Mutations in a nanobody designed against an archaeal DUF424 domain-containing protein

Target, a DUF424 domain-containing protein: MYLKIHKKQGEAVVAACDRELLGKTLSEGEMEFEVLEKFYGGDLADISRLPAVICEATIANLIGNKVVEKAVEGGFVEKDKIIEIAGVKHAQVIVI

Starting nanobody: QVQLQESGGGLVQAGGSLRLSCAASGRTFIIFIMGWFRKAPGKEREFVAAIHLYADDTYYADSVKGRFAFSRDNAKNTVYLQMNSLKPEDTAVYYCVASENPLFASRSPSEYDYWGQGTQVTVSS

Modelled complex:
């Protein structure tokens, strides 16, 4: 997965995406969604790190079937809060 | 969770300039896109401009490119829309908008989670 941590006044905003999605545009009907390199384009990391990274985040933004499913397995994401965009899963995890 | 407060609207002659401001407050770490829509009488809400707060990518409607410019302060909780070379067709209520979606600045009003109350811009001929 690609993993980027945006630090902002004591807050950690995590952006993670499946490796194959970075910089791609997802199209659904008339809408296009871009997996922005400036937001998600961090280090290439093993997906096994995702649970620990989410636990330390203020918010985590996940795009991709692998990263979202890993977060579901870890109990961070409820299935009814997953959004699909062009067959690709997206989820946000807010850690209060 | 997030509240948006617009300011800077008013009456201006054609060819003039205005600067709109929008301050975000509350749980601002959950918003990733800020932007502007406008509503003129007899028209649907129209996308004007947007910025991705983490990528700094800006997006403009074709009708305002080269005349309108985004900027923001160092705190990144306030955005500005500098409107130059104003035309009577720019007359509208301008709404500040914000989205929790980090993926892309949408031109669709339905993709924006937070809306300000609006500020009137009137451009006289």

The site comprised the target's helical residues K38, F39 and Y40, strand residues including V13, F33, E34, I59, N61 and H90, and nearby loop residues such as L36. The starting binder met it with F29 and F32 in CDR1, H52, Y54, A55 and D57 in CDR2, and P102, L103 and F104 in CDR3. Numbering is sequential along each chain. All structures and effects were computed, not measured by experiment. Each variant was made from, and compared with, the best design so far, called the working design.

1. F32P/Y54M was predicted to bind more weakly than the starting design and was dropped. Binder F32 had packed against target V13, F39, I59 and N61, and binder Y54 against target H6, K8, V13 and F39. The variant could not be placed reliably, perhaps because neither proline nor methionine offers a flat ring to cover V13 and F39.

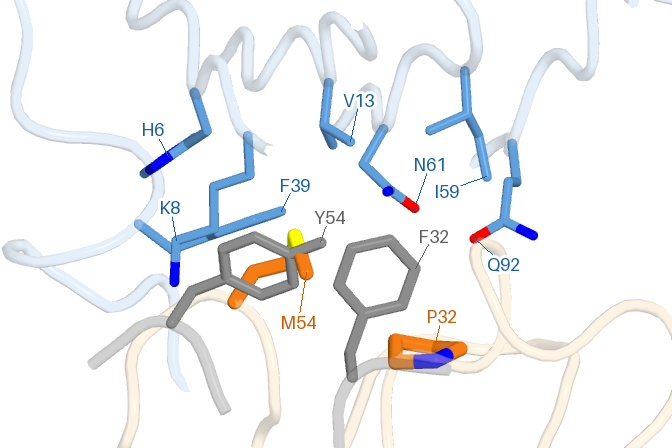
F32P/Y54M near target V13, F39 and I59, with old side chains gray, new ones orange and target residues blue. Throughout, dashed lines are the polar contacts of just the one model drawn; the description keeps to bonds found in a majority of the models.

2. By the model's reckoning, E100Y/L103A was about as good a binder as the working design, which was retained. Either residue at CDR3 position 100 only grazed target Q92. Leucine at 103 had contacted target F33, Y40, I63 and H90, whereas alanine kept only F33. The contacts did not explain why this loss was tolerated.

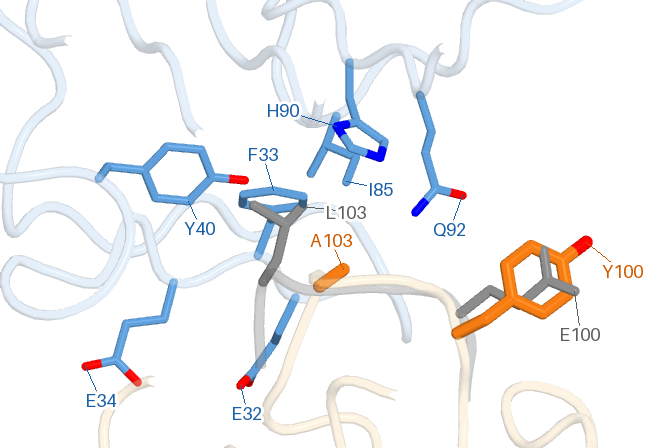
E100Y/L103A near target F33, Y40, H90 and Q92.

3. A105I/S106G was predicted to enhance binding and became the working design. Neither CDR3 position touched the target consistently before or after, but binder L103 gained a backbone-to-backbone hydrogen bond with target E34. The pair may have acted indirectly, letting the loop settle against that strand.

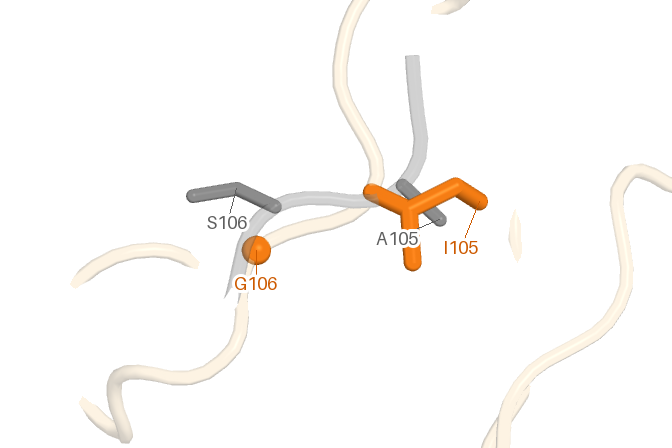
A105I/S106G, with no target residue close enough to be drawn.

4. Y54K/A55S was predicted to bind far more weakly than the working design and was discarded. Binder Y54 had lain against target H6, V13 and F39, and A55 against target K38. No dependable pose emerged. Lysine plausibly suited the largely nonpolar patch poorly, although the serine may also have contributed.

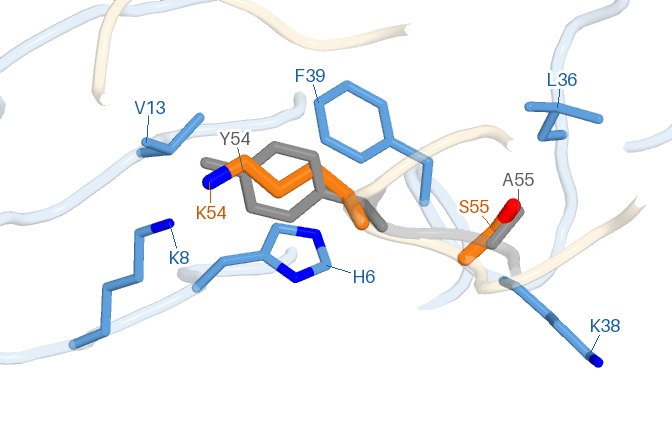
Y54K/A55S near target H6, V13, K38 and F39.

5. In the model, D57N/E100R was a far stronger binder and replaced the working design. Binder D57 had formed a salt bridge with target K38, while N57 only brushed target E34 and L36. Position 100 kept a backbone hydrogen bond to target Q92. Binder G26 and T28 gained hydrogen bonds to target Q9, while the A55 contact with K38 and the L103 bond to E34 disappeared. Removing two acids and adding a base may have suited a site bearing E11, E32 and E34, but neither mutation was tested alone.

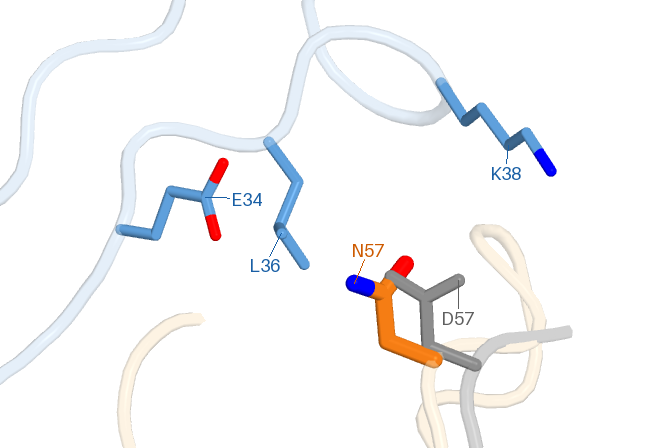
D57N near target E34, L36 and K38.

6. F104L was predicted to strengthen binding and was carried forward. In the working design, the CDR3 phenylalanine had packed on target M31 and I85; leucine packed on M31 and F33. Binder L103 regained its backbone bond to target E34, binder Y59 formed a hydrogen bond to E34, and N57 settled on target L36, while the bonds to Q9 were lost. The smaller, still hydrophobic side chain probably let the binder sit closer to the strand carrying E34.

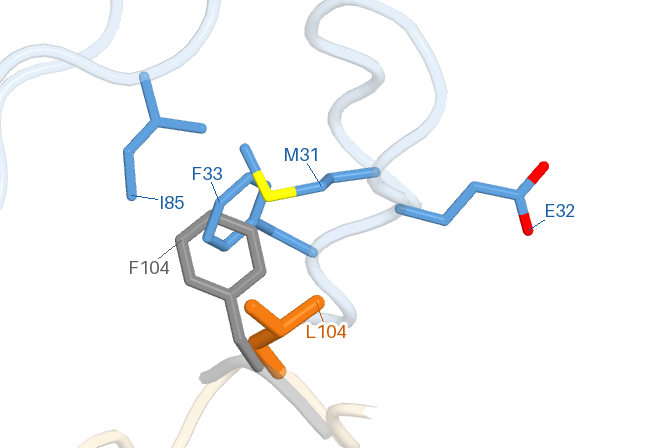
F104L near target M31, F33 and I85.

7. A55R/L103V was expected to bind much more weakly than the working design and was not kept. Binder A55 had rested on target L36, and L103 on target F33, V35, Y40 and H90. The variant had no credible pose. Arginine may have been too bulky beside L36, or valine may have disturbed the backbone pairing with E34.

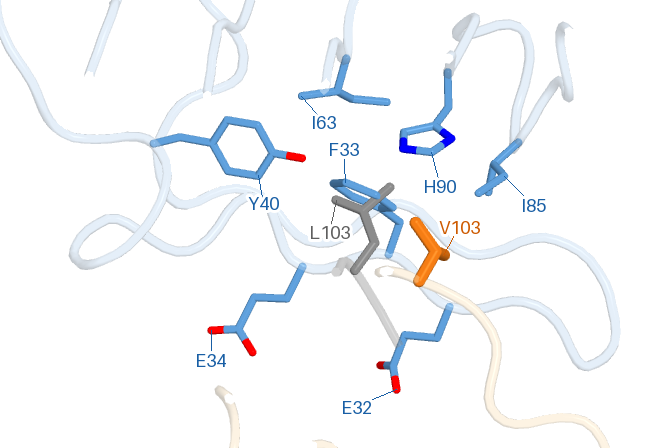
L103V near target F33, E34, Y40 and H90.

8. As modelled, P102L/L103S was a far weaker binder, so the working design stood. Leucine at 102 retained proline's contacts with target F39 and N61 but not H90. Serine at 103 touched only target F33 and lacked the E34 backbone bond. Binder F32 also left target N61, although the Q9 bonds returned. Since alanine at 103 had been tolerated in variant 2, serine's polarity or the loss of proline's rigidity may have mattered more than size.

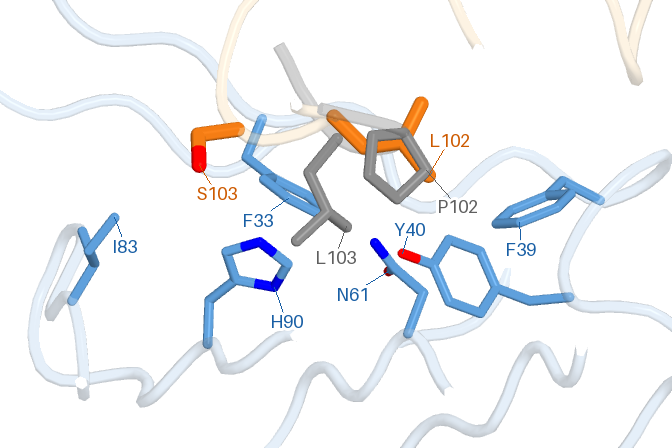
P102L/L103S near target F33, F39, N61 and H90, with the old binder laid onto the new pose.

9. Y54L/Y59L was predicted to reduce binding sharply and was set aside. Leucine at 54 kept target F39 and made a backbone hydrogen bond to K38, but no longer reached H6 or V13. Leucine at 59, lacking a hydroxyl, lost the bond to target E34. Binder P102 and L103 also lost target H90 and V35, respectively. New packing of binder I30 on target I59 and L104 on target E32 evidently did not compensate.

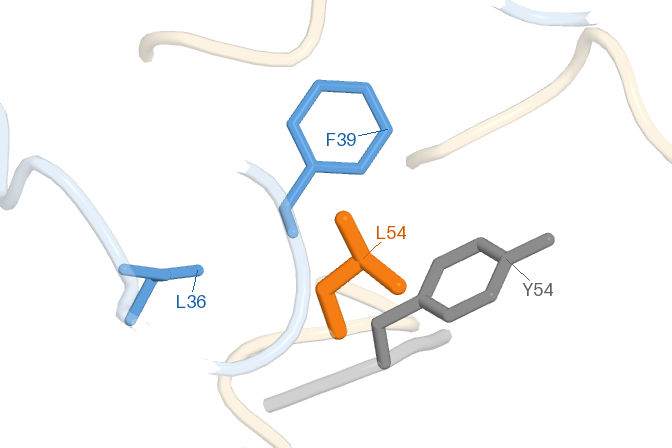
Y54L near target L36 and F39, with the old binder laid onto the new pose.

10. A55R/R100H was predicted to bind far more weakly than the working design and was dropped. No reliable pose remained to show whether the packing of position 55 on target L36, or the backbone bond from 100 to target Q92, survived. The similar outcome of variant 7 cast suspicion on arginine at 55, though it was never tested alone.

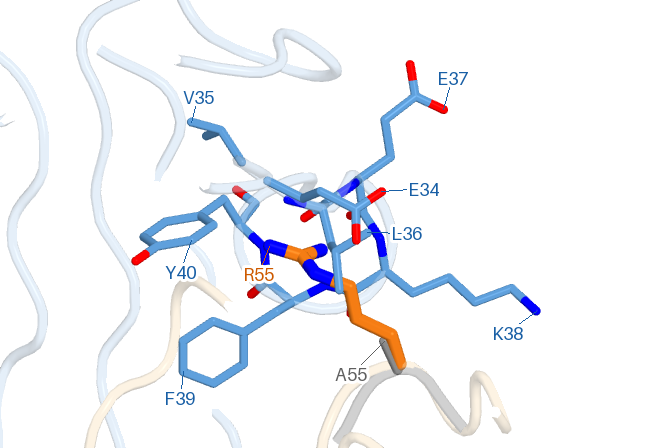
A55R near target L36, K38 and F39, with the variant laid onto the earlier design's pose.

11. By the model's estimate, F29W was about as good a binder as the working design, which was left unchanged. Tryptophan preserved this CDR1 position's packing on target E11, T58 and I59 and added I94. There appeared to be room for a larger ring, but no clear benefit.

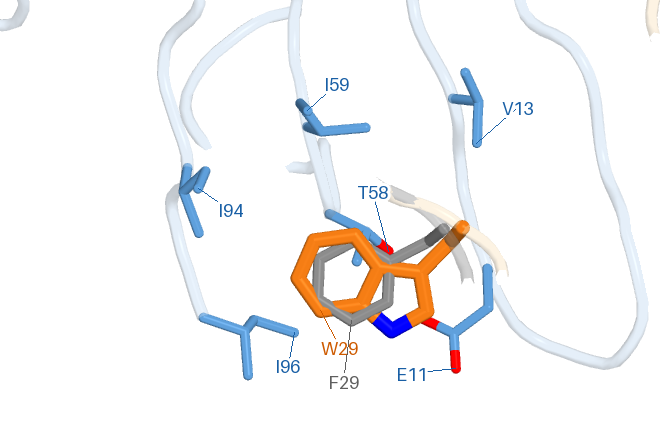
F29W near target E11, T58, I59 and I94.

12. A55D was predicted to weaken binding greatly and was discarded. Alanine had packed on target L36; aspartate lay against K38 instead, without a salt bridge. Neighboring binder residues also lost contacts: H52 with target F39, Y54 with V13 and N57 with L36. A larger, charged side chain seemed to unseat CDR2 from this nonpolar surface, consistent with both A55R variants.

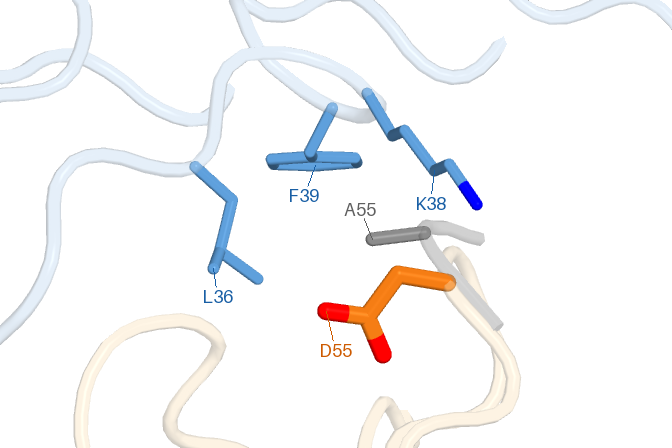
A55D near target L36, K38 and F39.

13. F32R/L103G was expected to bind much more weakly than the working design and was not adopted. The variant could not be positioned with confidence. Arginine put a charge where binder F32 had covered target V13, F39 and I59, and glycine removed the side chain that had met target F33, V35, Y40 and H90. Either could have been responsible.

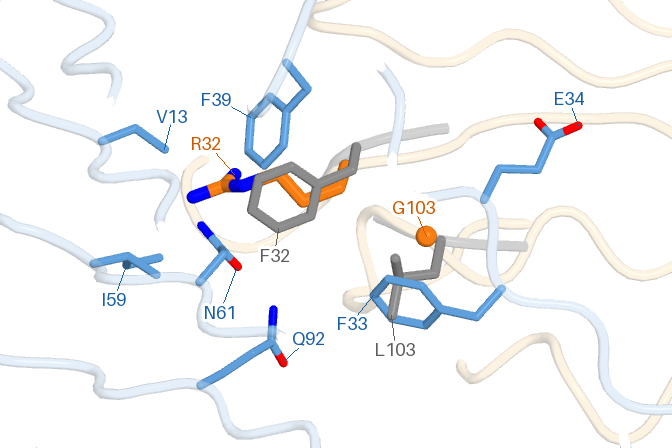
F32R/L103G near target V13, F33, F39 and I59.

14. In the model, I30V/L103W was a far weaker binder, and the working design was retained. In CDR1, valine packed on target I59, which isoleucine had only grazed. Tryptophan at 103 lay on target H90, A91 and Q92, giving up F33, V35, Y40 and the E34 backbone bond, and binder L104 also lost F33. The large ring apparently did not fit leucine's place, and new CDR1 contacts with target K8 and Q9 did not offset the losses.

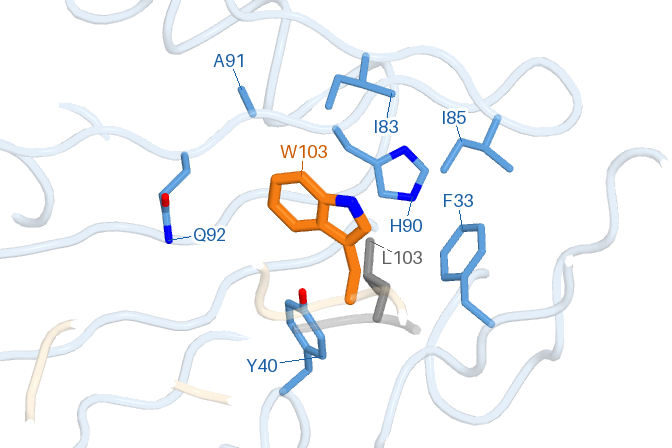
L103W near target F33, Y40, H90 and Q92.

15. Y59F/E111P was predicted to reduce binding sharply and was dropped. Without the hydroxyl, binder F59 lost the hydrogen bond to target E34, and CDR3 position 111 only skimmed target M31 either way. Binder F29 left target I59 while the Q9 bonds reappeared. As in variant 9, the missing hydroxyl was a plausible cause, but proline could also have distorted CDR3.

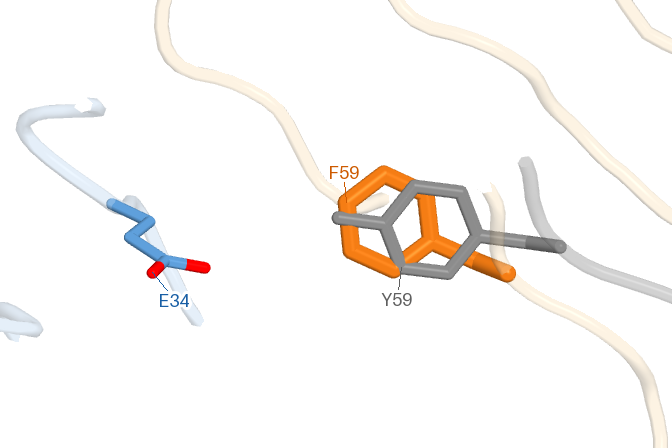
Y59F near target E34.

16. F32K/Y54R was predicted to bind far more weakly than the working design and was not kept. Both rings that had covered target V13 and F39 became flexible, positively charged side chains, and no trustworthy pose was found. Burying charge on this hydrophobic patch was probably unfavorable.

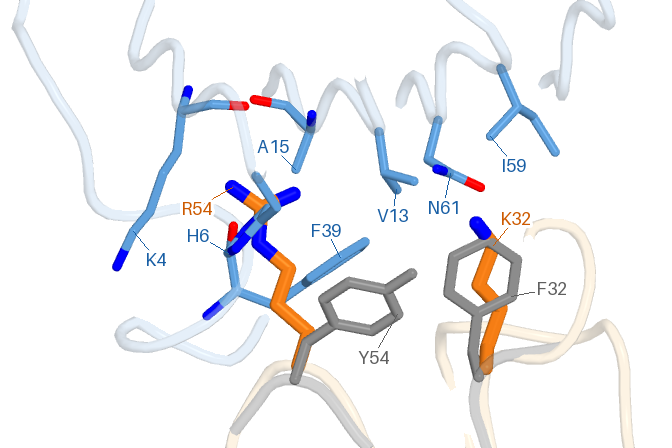
F32K/Y54R near target H6, V13, F39 and I59, with the variant laid onto the earlier design's pose.

The best design was variant 6, carrying D57N/E100R/F104L/A105I/S106G. It had a confidently modelled interface and was predicted to bind far more strongly than the starting nanobody.

Final design: QVQLQESGGGLVQAGGSLRLSCAASGRTFIIFIMGWFRKAPGKEREFVAAIHLYADNTYYADSVKGRFAFSRDNAKNTVYLQMNSLKPEDTAVYYCVASRNPLLIGRSPSEYDYWGQGTQVTVSS

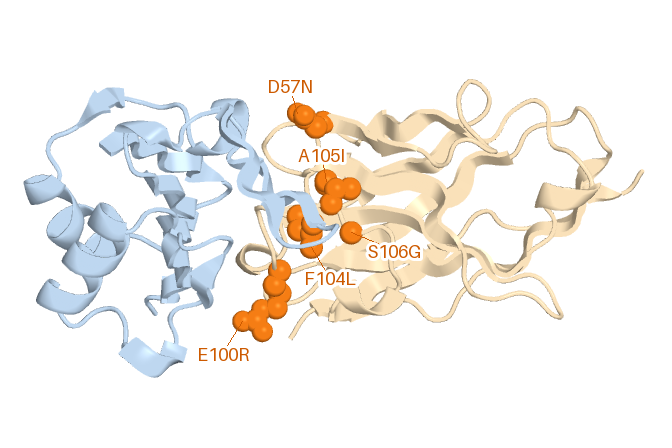
The final complex, with the target pale blue, the binder pale orange and side chains that differ from the start as orange spheres.

Overall, the predictions favored aromatic rings at binder positions 32 and 54 over target V13 and F39, either phenylalanine or tryptophan at 29, and a small nonpolar residue at 55 against target L36. In CDR3 they favored proline at 102 against target F39 and N61, and leucines at 103 and 104 around target F33. Target E34 was best met by the hydroxyl of binder Y59 and the backbone of L103. N57 with R100, and I105 with G106, were favored as pairs, whereas the salt bridge to target K38 and the hydrogen bonds to Q9 appeared dispensable. The predictions argued against charge at 32, 54 or 55, tryptophan or serine at 103, and loss of the hydroxyl at 59, although of these only A55D was tested in isolation.